A largely helical surface crowded with glutamates and arginines poses an awkward chemical problem: its charges are well solvated, and a binder must repay the cost of displacing that water while also fitting the hydrophobic side chains among them. The surface studied here belonged to the enamine deaminase RidA from an unclassified Chloroflexota bacterium, and the binder was a 112-residue nanobody. All structures and binding outcomes described were computed, and none was measured experimentally.

Target sequence: MPDRQLYSTRTKWEFQIGYSRAVRDGEHVRLAGTAGLDDNGAPVPGGAAAQMRRAFEIAERALKEVGARFEDVVMTRIYVKDATDIMDVSVVHGEVFRDIRPATTIVQAGFVDPGILVEIEMEALVRH

Starting nanobody: EVQLVESGGGLVQAGGSLRLSCVASGIILRYYSMAWYRQPPGNERDWVATILRGAISYADSVKGRFTVSRDNAKNTLYLQMNSLEPEDTATYYCWDNYHDIWGQGTLVTVSS

Predicted starting complex, target first:
Amino acid sequence: MPDRQLYSTRTKWEFQIGYSRAVRDGEHVRLAGTAGLDDNGAPVPGGAAAQMRRAFEIAERALKEVGARFEDVVMTRIYVKDATDIMDVSVVHGEVFRDIRPATTIVQAGFVDPGILVEIEMEALVRH
Amino acid sequence: EVQLVESGGGLVQAGGSLRLSCVASGIILRYYSMAWYRQPPGNERDWVATILRGAISYADSVKGRFTVSRDNAKNTLYLQMNSLEPEDTATYYCWDNYHDIWGQGTLVTVSS
Repeated sequence: MPDRQLYSTRTKWEFQIGYSRAVRDGEHVRLAGTAGLDDNGAPVPGGAAAQMRRAFEIAERALKEVGARFEDVVMTRIYVKDATDIMDVSVVHGEVFRDIRPATTIVQAGFVDPGILVEIEMEALVRH
Repeated sequence: EVQLVESGGGLVQAGGSLRLSCVASGIILRYYSMAWYRQPPGNERDWVATILRGAISYADSVKGRFTVSRDNAKNTLYLQMNSLEPEDTATYYCWDNYHDIWGQGTLVTVSS
């Protein structure tokens, strides 16, 4: 019964392969994998920590567009290209989520774009 | 209603320092990503720095010279600018990413 809300950054890829940046269905919000890209779609410089901080900025906007906030996030999934970057991205996660403490998974993964060092998924639950 | 008001700009000699302030009303700053941008005369806005809760990032051109901080009790974001150069001349804006709200800006002029 709840209307489904879709958030799109209106990129060519979103229409071509049929995906949204964020989806809200009732109280449930899911953010698609989000990388730390600048406005031109290139990974920001400064390594995995810098990319993760940028990814969180993008995620914040996506959450807002579907009526959610970081305080509503219940699950984060972090994909890291290089195992040696895991501690750096974990520190950035803590800087953002220290008081929210979502369920969190961190795993090593490969990315299609070799410049991407980290990617983040999120789930949120928006309650009354 | 969310409002951001920058202050602290002015004329300064190269090598000098200024501290900019951004006072927020209608929101609690520490919950949202806040950024500093600058617009040099006749150019587009350039990103300077972002603070998202405890995570802080800087543009390469300002690293080591500029420091972002936040006073939660005063609901104020700061930009401490040291070792200023003429190319730092710009109108400086604070920006709230979540609400997409900009301040009116404060002008910084660095004389050679």

Residues are numbered sequentially along each chain, not by an antibody convention. In the starting model, the binder's CDR2 placed Leu52 against target Phe56, Phe70 and Val96, and Arg53 against target Glu71. CDR1 reached target Glu60, and CDR3 lay along target Glu57 to Arg69. Each mutant was built from and compared with the working design, the best sequence up to that point. Mutations always refer to the binder.

## Mutant 1

In simulations of the complex, Y32I/L52K/D100E bound far less favorably than the working design. No reliable pose emerged. Lysine put a charge where binder Leu52 had met a hydrophobic patch, a plausible cost. However, the salt bridge from binder Asp100 to target Arg61 and the marginal CDR1 contact of Tyr32 were exposed to change too, so no single mutation could be blamed.

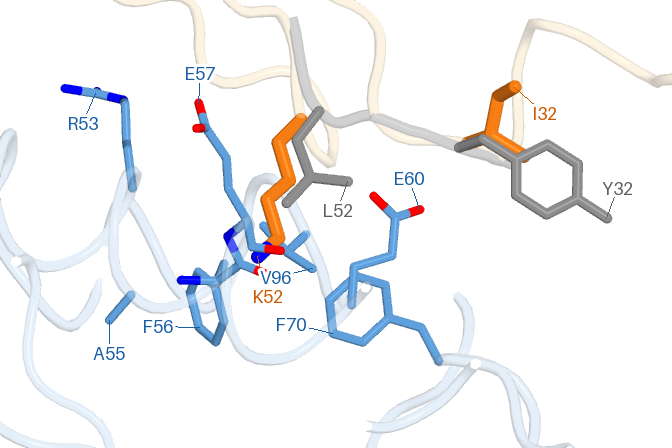
L52K and Y32I, overlaid on the earlier design's pose near target Phe56, Glu60, Phe70 and Val96, with old side chains gray, new ones orange and target residues blue. Here and below, any dashes link polar atoms that lie close in one sampled model; the discussion ignores those that don't recur across predictions.

## Mutant 2

With S33M, affinity was predicted to stay about the same. This CDR1 position kept its backbone hydrogen bond to target Glu60, and the methionine added packing against target Phe56 and Glu57. Other contacts shifted, with binder Trp95 replacing Thr50 against target Glu57 and binder Ala55 leaving target Arg53, so gains and losses may have cancelled. Ser33 was retained.

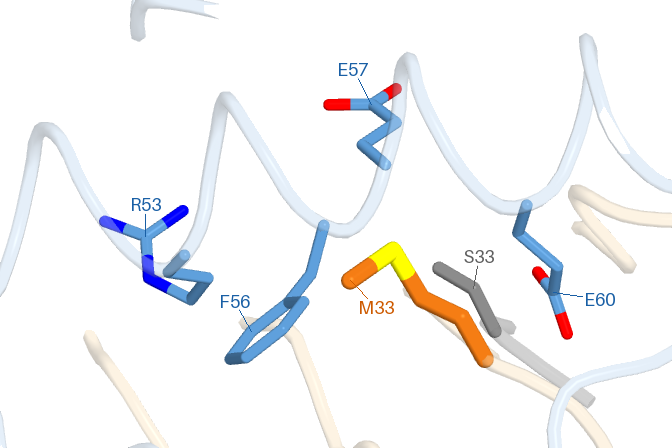
S33M beside target Arg53, Phe56, Glu57 and Glu60.

## Mutant 3

In Y31D/L52I/A55S/N97Y, the binder's modelled hold on the target was much weaker. Its placement became uncertain. Binder Asn97 had hydrogen-bonded to target Glu57, Glu60 and Arg61, an arrangement a bulky tyrosine might disturb. The mutant also reshaped the hydrophobic contact at 52, made the packing residue at 55 polar and brought a carboxylate near target glutamates at 31.

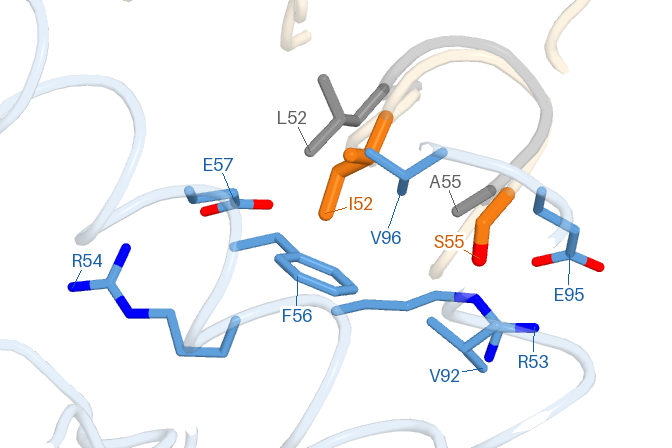
L52I and A55S on the earlier design's pose, near target Arg53, Phe56, Glu95 and Val96.

## Mutant 4

Y31F/A55L/Y98E/D100K was expected to bind far less avidly than the working design. No dependable complex was obtained. In CDR3, Tyr98 had rested on target Glu60, Lys64 and Arg69, and Asp100 had paired with target Arg61. Losing the ring and reversing that charge were both plausible liabilities, but could not be separated from the mutations at 31 and 55.

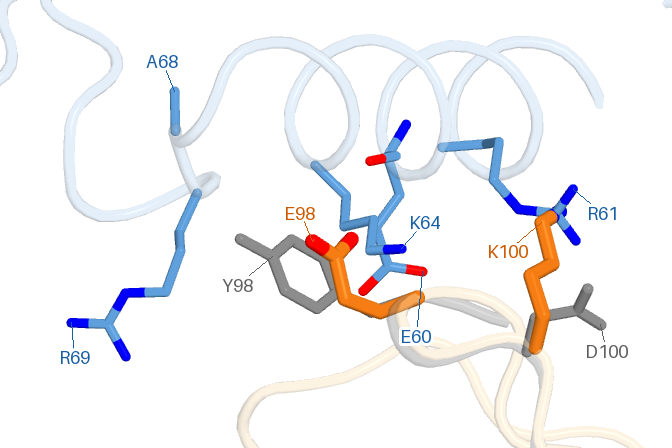
Y98E and D100K superimposed on the earlier pose, with target Glu60, Arg61, Lys64 and Arg69.

## Mutant 5

Y31F alone was predicted to impair binding. The mutant lacked a well-defined pose, although it had lost only a hydroxyl group. Binder Tyr31 had merely grazed target Glu60 and Glu71, so its contacts did not explain the result.

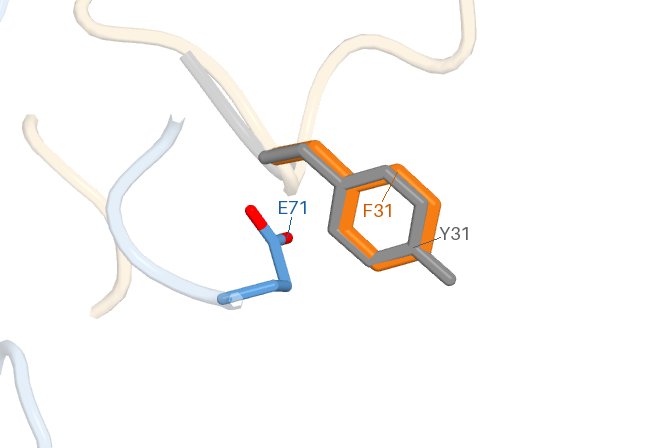
Y31F near target Glu71.

## Mutant 6

G54R showed better computed binding. Binder Gly54, in CDR2, had offered only a backbone hydrogen bond to the backbone of target Glu95. Arginine preserved it, packed against target Glu95 and Arg98, and formed a salt bridge with target Asp99. These additions apparently outweighed the nearby positive charge of Arg98. G54R was carried into the working design.

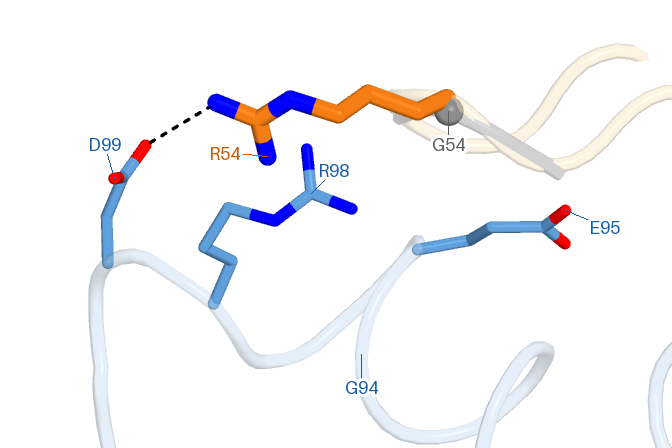
G54R with target Gly94, Glu95, Arg98 and Asp99.

## Mutant 7

In the modelled complex, S57R bound much less favorably than the working design. Binder Ser57 had only brushed target Arg53, and the mutant could not be placed with confidence. The neighboring target surface carried both arginines and a glutamate, so either repulsion or pairing was conceivable, and the contacts left the loss unexplained.

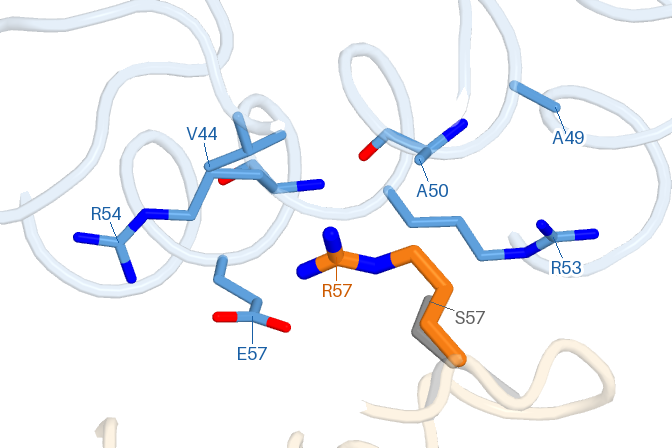
S57R laid onto the earlier pose, near target Ala50, Arg53, Arg54 and Glu57.

## Mutant 8

After W95F, predicted affinity stayed roughly level. Neither aromatic residue at this CDR3 position touched the target consistently. Indirectly, binder Asp100 gained a salt bridge to target Lys64, and binder Tyr31 and Arg53 gained packing, while binder Thr50 and Asn97 lost hydrogen bonds to the target's Glu57 and Glu60 region. The exchange appeared even, and the working design was unchanged.

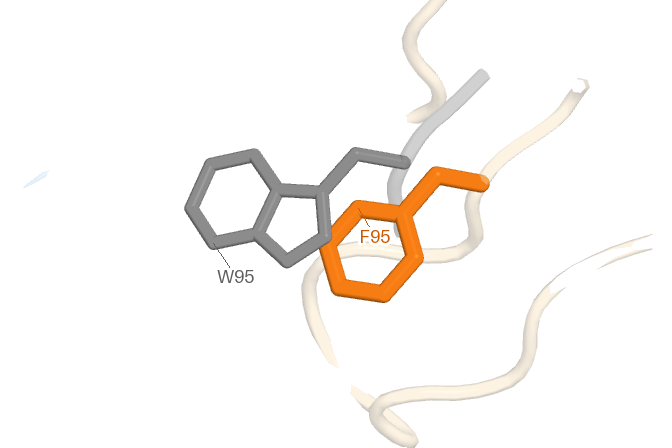
W95F, with no target residue close enough to be drawn.

## Mutant 9

In the S33E mutant, the computed grip on the target was far weaker. No convincing pose remained. Binder Ser33 had bonded to target Glu60 through its backbone, close to target Glu57. Since the similarly sized methionine had been tolerated, a negative charge beside these carboxylates was a likelier cause than bulk.

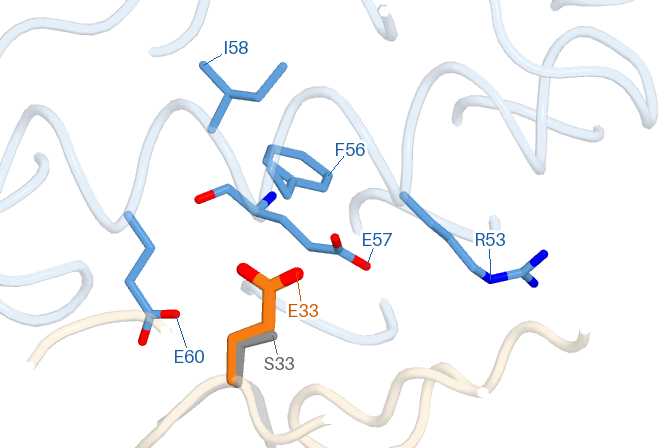
S33E placed on the earlier pose, near target Phe56, Glu57 and Glu60.

## Mutant 10

L52I/A55L/N97F was predicted to bind much less tightly than the working design. The binding geometry was unresolved. Branching changed at binder position 52, a larger residue replaced Ala55 against target Arg53 and Glu95, and phenylalanine removed the hydrogen-bonding amide of binder Asn97. Any of these could have spoiled the fit.

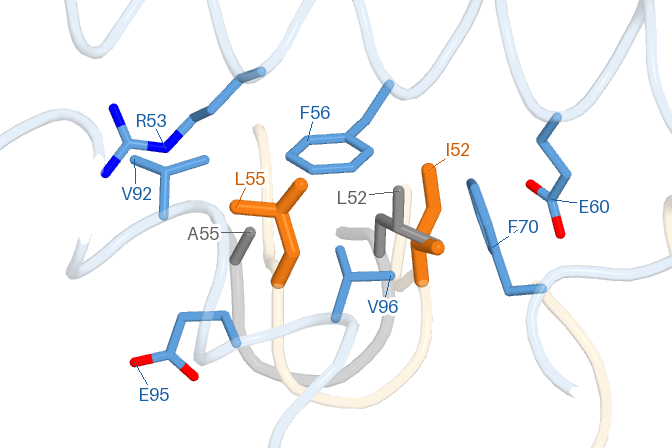
L52I and A55L among target Arg53, Phe56, Phe70, Glu95 and Val96.

## Mutant 11

Y32I/S33G/L52A/I56L severely impaired predicted binding. The model settled on no trustworthy arrangement. Alanine was probably too short to cover target Phe56, Phe70 and Val96 as binder Leu52 had, and glycine may have loosened CDR1. Binder Tyr32 and Ile56 had made only glancing contacts, though their replacement could also have mattered.

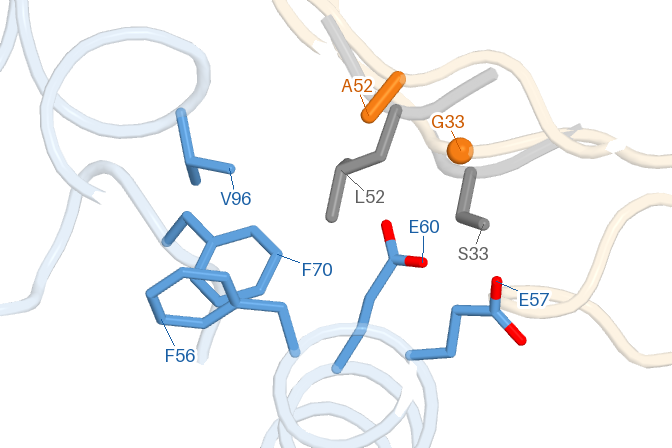
L52A and S33G on the earlier pose, with target Phe56, Glu60, Phe70 and Val96.

## Mutant 12

L52V showed far poorer binding in the calculation. This single mutation was enough to leave the pose uncertain. Valine is hydrophobic but shorter than leucine and branched nearer the backbone, suggesting that target Phe56, Phe70 and Val96 required leucine's reach and shape. The losses with lysine, isoleucine and alanine agreed, although those had come with other mutations.

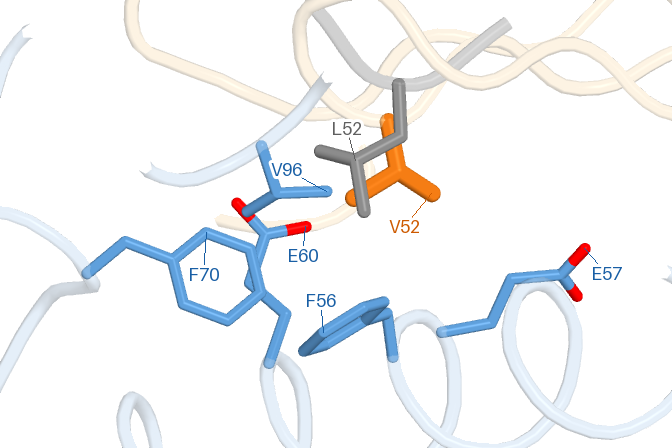
L52V facing target Phe56, Phe70 and Val96.

## Mutant 13

When simulated with the target, A55Y/I56Q/S57A/N97M bound far less favorably than the working design. No credible pose was found. Tyrosine may have crowded the space binder Ala55 occupied against target Arg53 and Glu95, while methionine could not reproduce the side-chain hydrogen bonding of binder Asn97. Binder positions 56 and 57 had scarcely touched the target. Individual effects remained unknown.

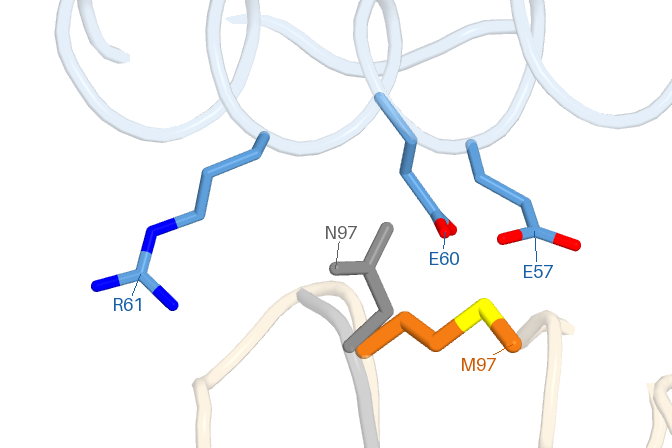
N97M overlaid on the earlier pose, beside target Glu57, Glu60 and Arg61.

## Mutant 14

With Y31S/Y32N/S57R/W95F, affinity was expected to rise greatly. Binder Arg57 now formed a salt bridge with target Glu57 and packed against target Arg53 and Arg54, despite the latter's nearby charge. Binder Ser31 and Asn32 stayed peripheral, and Phe95 made no steady contact. Binder Ser33 gained a hydrogen bond to target Glu60, Leu52 reached target Glu57 and Asp100 paired with target Lys64, while Thr50 and Asn97 lost hydrogen bonds.

Alone, S57R had been strongly unfavorable and W95F neutral, so the predicted gain depended on the combination. The smaller CDR1 residues or Phe95 may have allowed a seating that suited the arginine. All four mutations entered the working design.

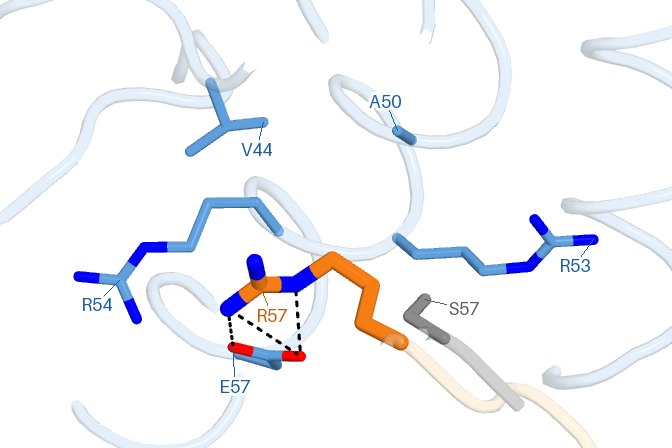
S57R with target Ala50, Arg53, Arg54 and Glu57.

## Mutant 15

In S33E/A55G/I56M/D100S, the predicted hold on the target was greatly weakened. The complex was no longer well defined. S33E, already unfavorable alone in an earlier background, again put a carboxylate by target Glu60. Serine also removed the charge with which binder Asp100 had paired with target Arg61 and Lys64, and glycine removed the packing methyl of binder Ala55. Their shares, and that of I56M, were undetermined.

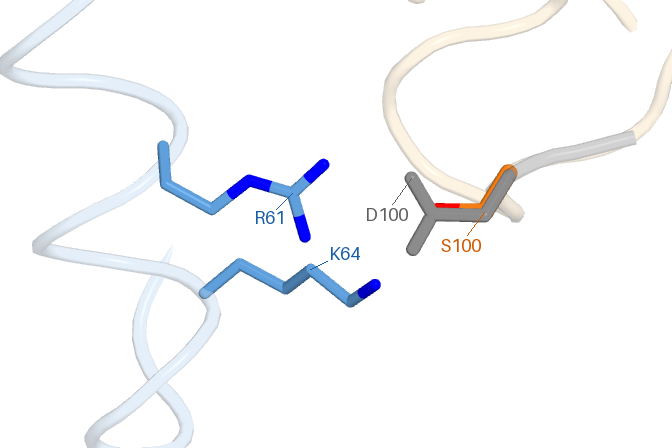
D100S on the earlier pose, near target Arg61 and Lys64.

## Mutant 16

R53E was likely, by the model, to bind far less avidly than the working design. Binder Arg53 had formed a salt bridge with target Glu71 and a hydrogen bond to the backbone of target Val96. Glutamate still packed on Val96 but lost both polar interactions and set a like charge beside Glu71, pointing to charge complementarity as the main requirement.

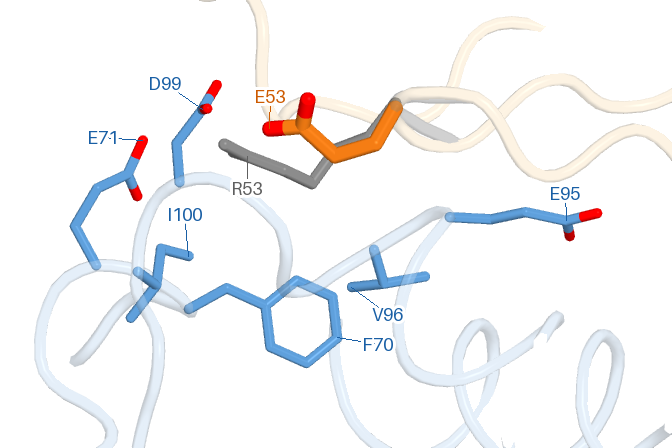
R53E near target Phe70, Glu71, Val96 and Asp99.

## Mutant 17

I28D/M34I/Y98Q improved predicted binding. Binder Tyr98 had by then engaged only target Lys64. Glutamine kept that packing and backbone hydrogen bond, lay against target Glu60 and Arg61, and hydrogen-bonded to Glu60 and the Arg61 backbone. Binder His99 gained packing on target Lys64, as did binder Arg53 on target Phe70 and Arg57 on target Ala50, while Asp100 lost its bridge to Lys64.

A flexible amide plausibly suited this polar helix, but Y98Q was not tested alone, and the CDR1 mutations at 28 and 34, though without steady target contacts, could have acted indirectly. All three were carried forward.

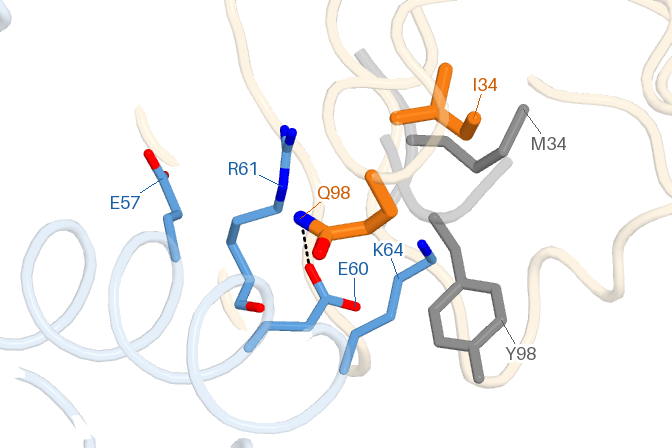
Y98Q and M34I, with target Glu57, Glu60, Arg61 and Lys64.

## Mutant 18

The reversion R57S showed much poorer computed binding. Serine was too short to replace the packing of binder Arg57 on target Ala50 and Arg54, could not form its salt bridge with target Glu57, and left no secure pose. The arginine that had been detrimental in an earlier background thus appeared necessary in this one.

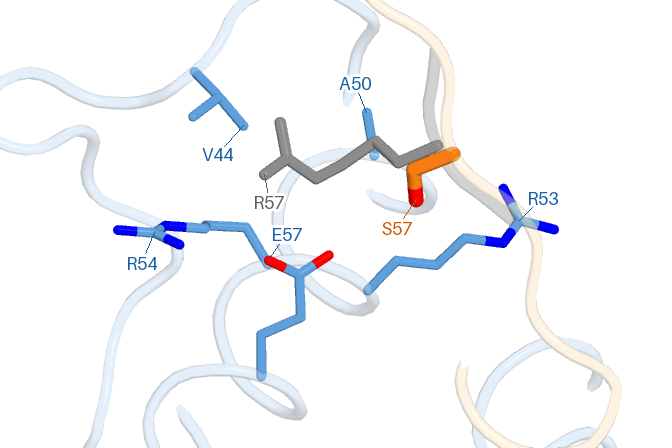
R57S beside target Ala50, Arg53, Arg54 and Glu57.

## Final design

Mutant 17 was the best design overall. It carried I28D/Y31S/Y32N/M34I/G54R/S57R/W95F/Y98Q, had a confidently modelled interface and was predicted to bind far better than the starting nanobody.

Final sequence: EVQLVESGGGLVQAGGSLRLSCVASGIDLRSNSIAWYRQPPGNERDWVATILRRAIRYADSVKGRFTVSRDNAKNTLYLQMNSLEPEDTATYYCFDNQHDIWGQGTLVTVSS

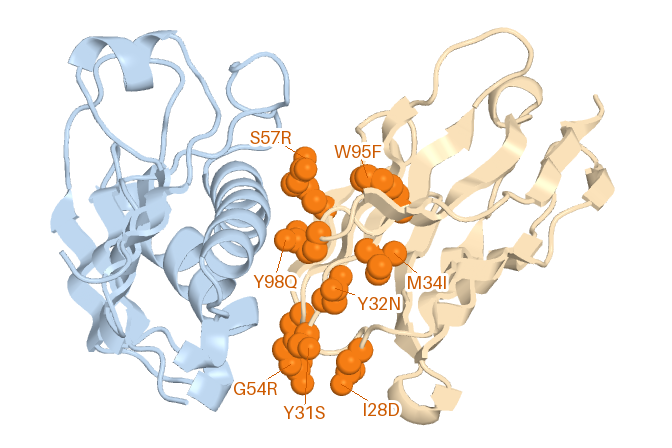
The whole final complex, with the target pale blue, the binder pale orange and side chains differing from the start as orange spheres.

The predictions favored a closely fitted hydrophobic contact surrounded by matched polar groups. At the center, binder Leu52 covered target Phe56, Phe70 and Val96. Around it, CDR2 arginines were preferred: at 53 to pair with target Glu71, at 54 to pack on target Glu95 and Arg98 (the Asp99 bridge was absent from the final model), and at 57 to pair with target Glu57. Arg57 was favorable only once Ser31, Asn32 and Phe95 accompanied it.

Along the target helix bearing Glu60, Arg61 and Lys64, the models favored an uncharged residue at binder position 33 and the polar CDR3 set of Asn97, Gln98 and Asp100. Support for these CDR3 residues, and for the small Ala55, came only from contacts and combined mutations. The clearest things to avoid, according to the predictions, were shortening Leu52, placing a carboxylate at binder position 33 or 53 beside the target's glutamates, and removing Arg57 once the interface had formed around it.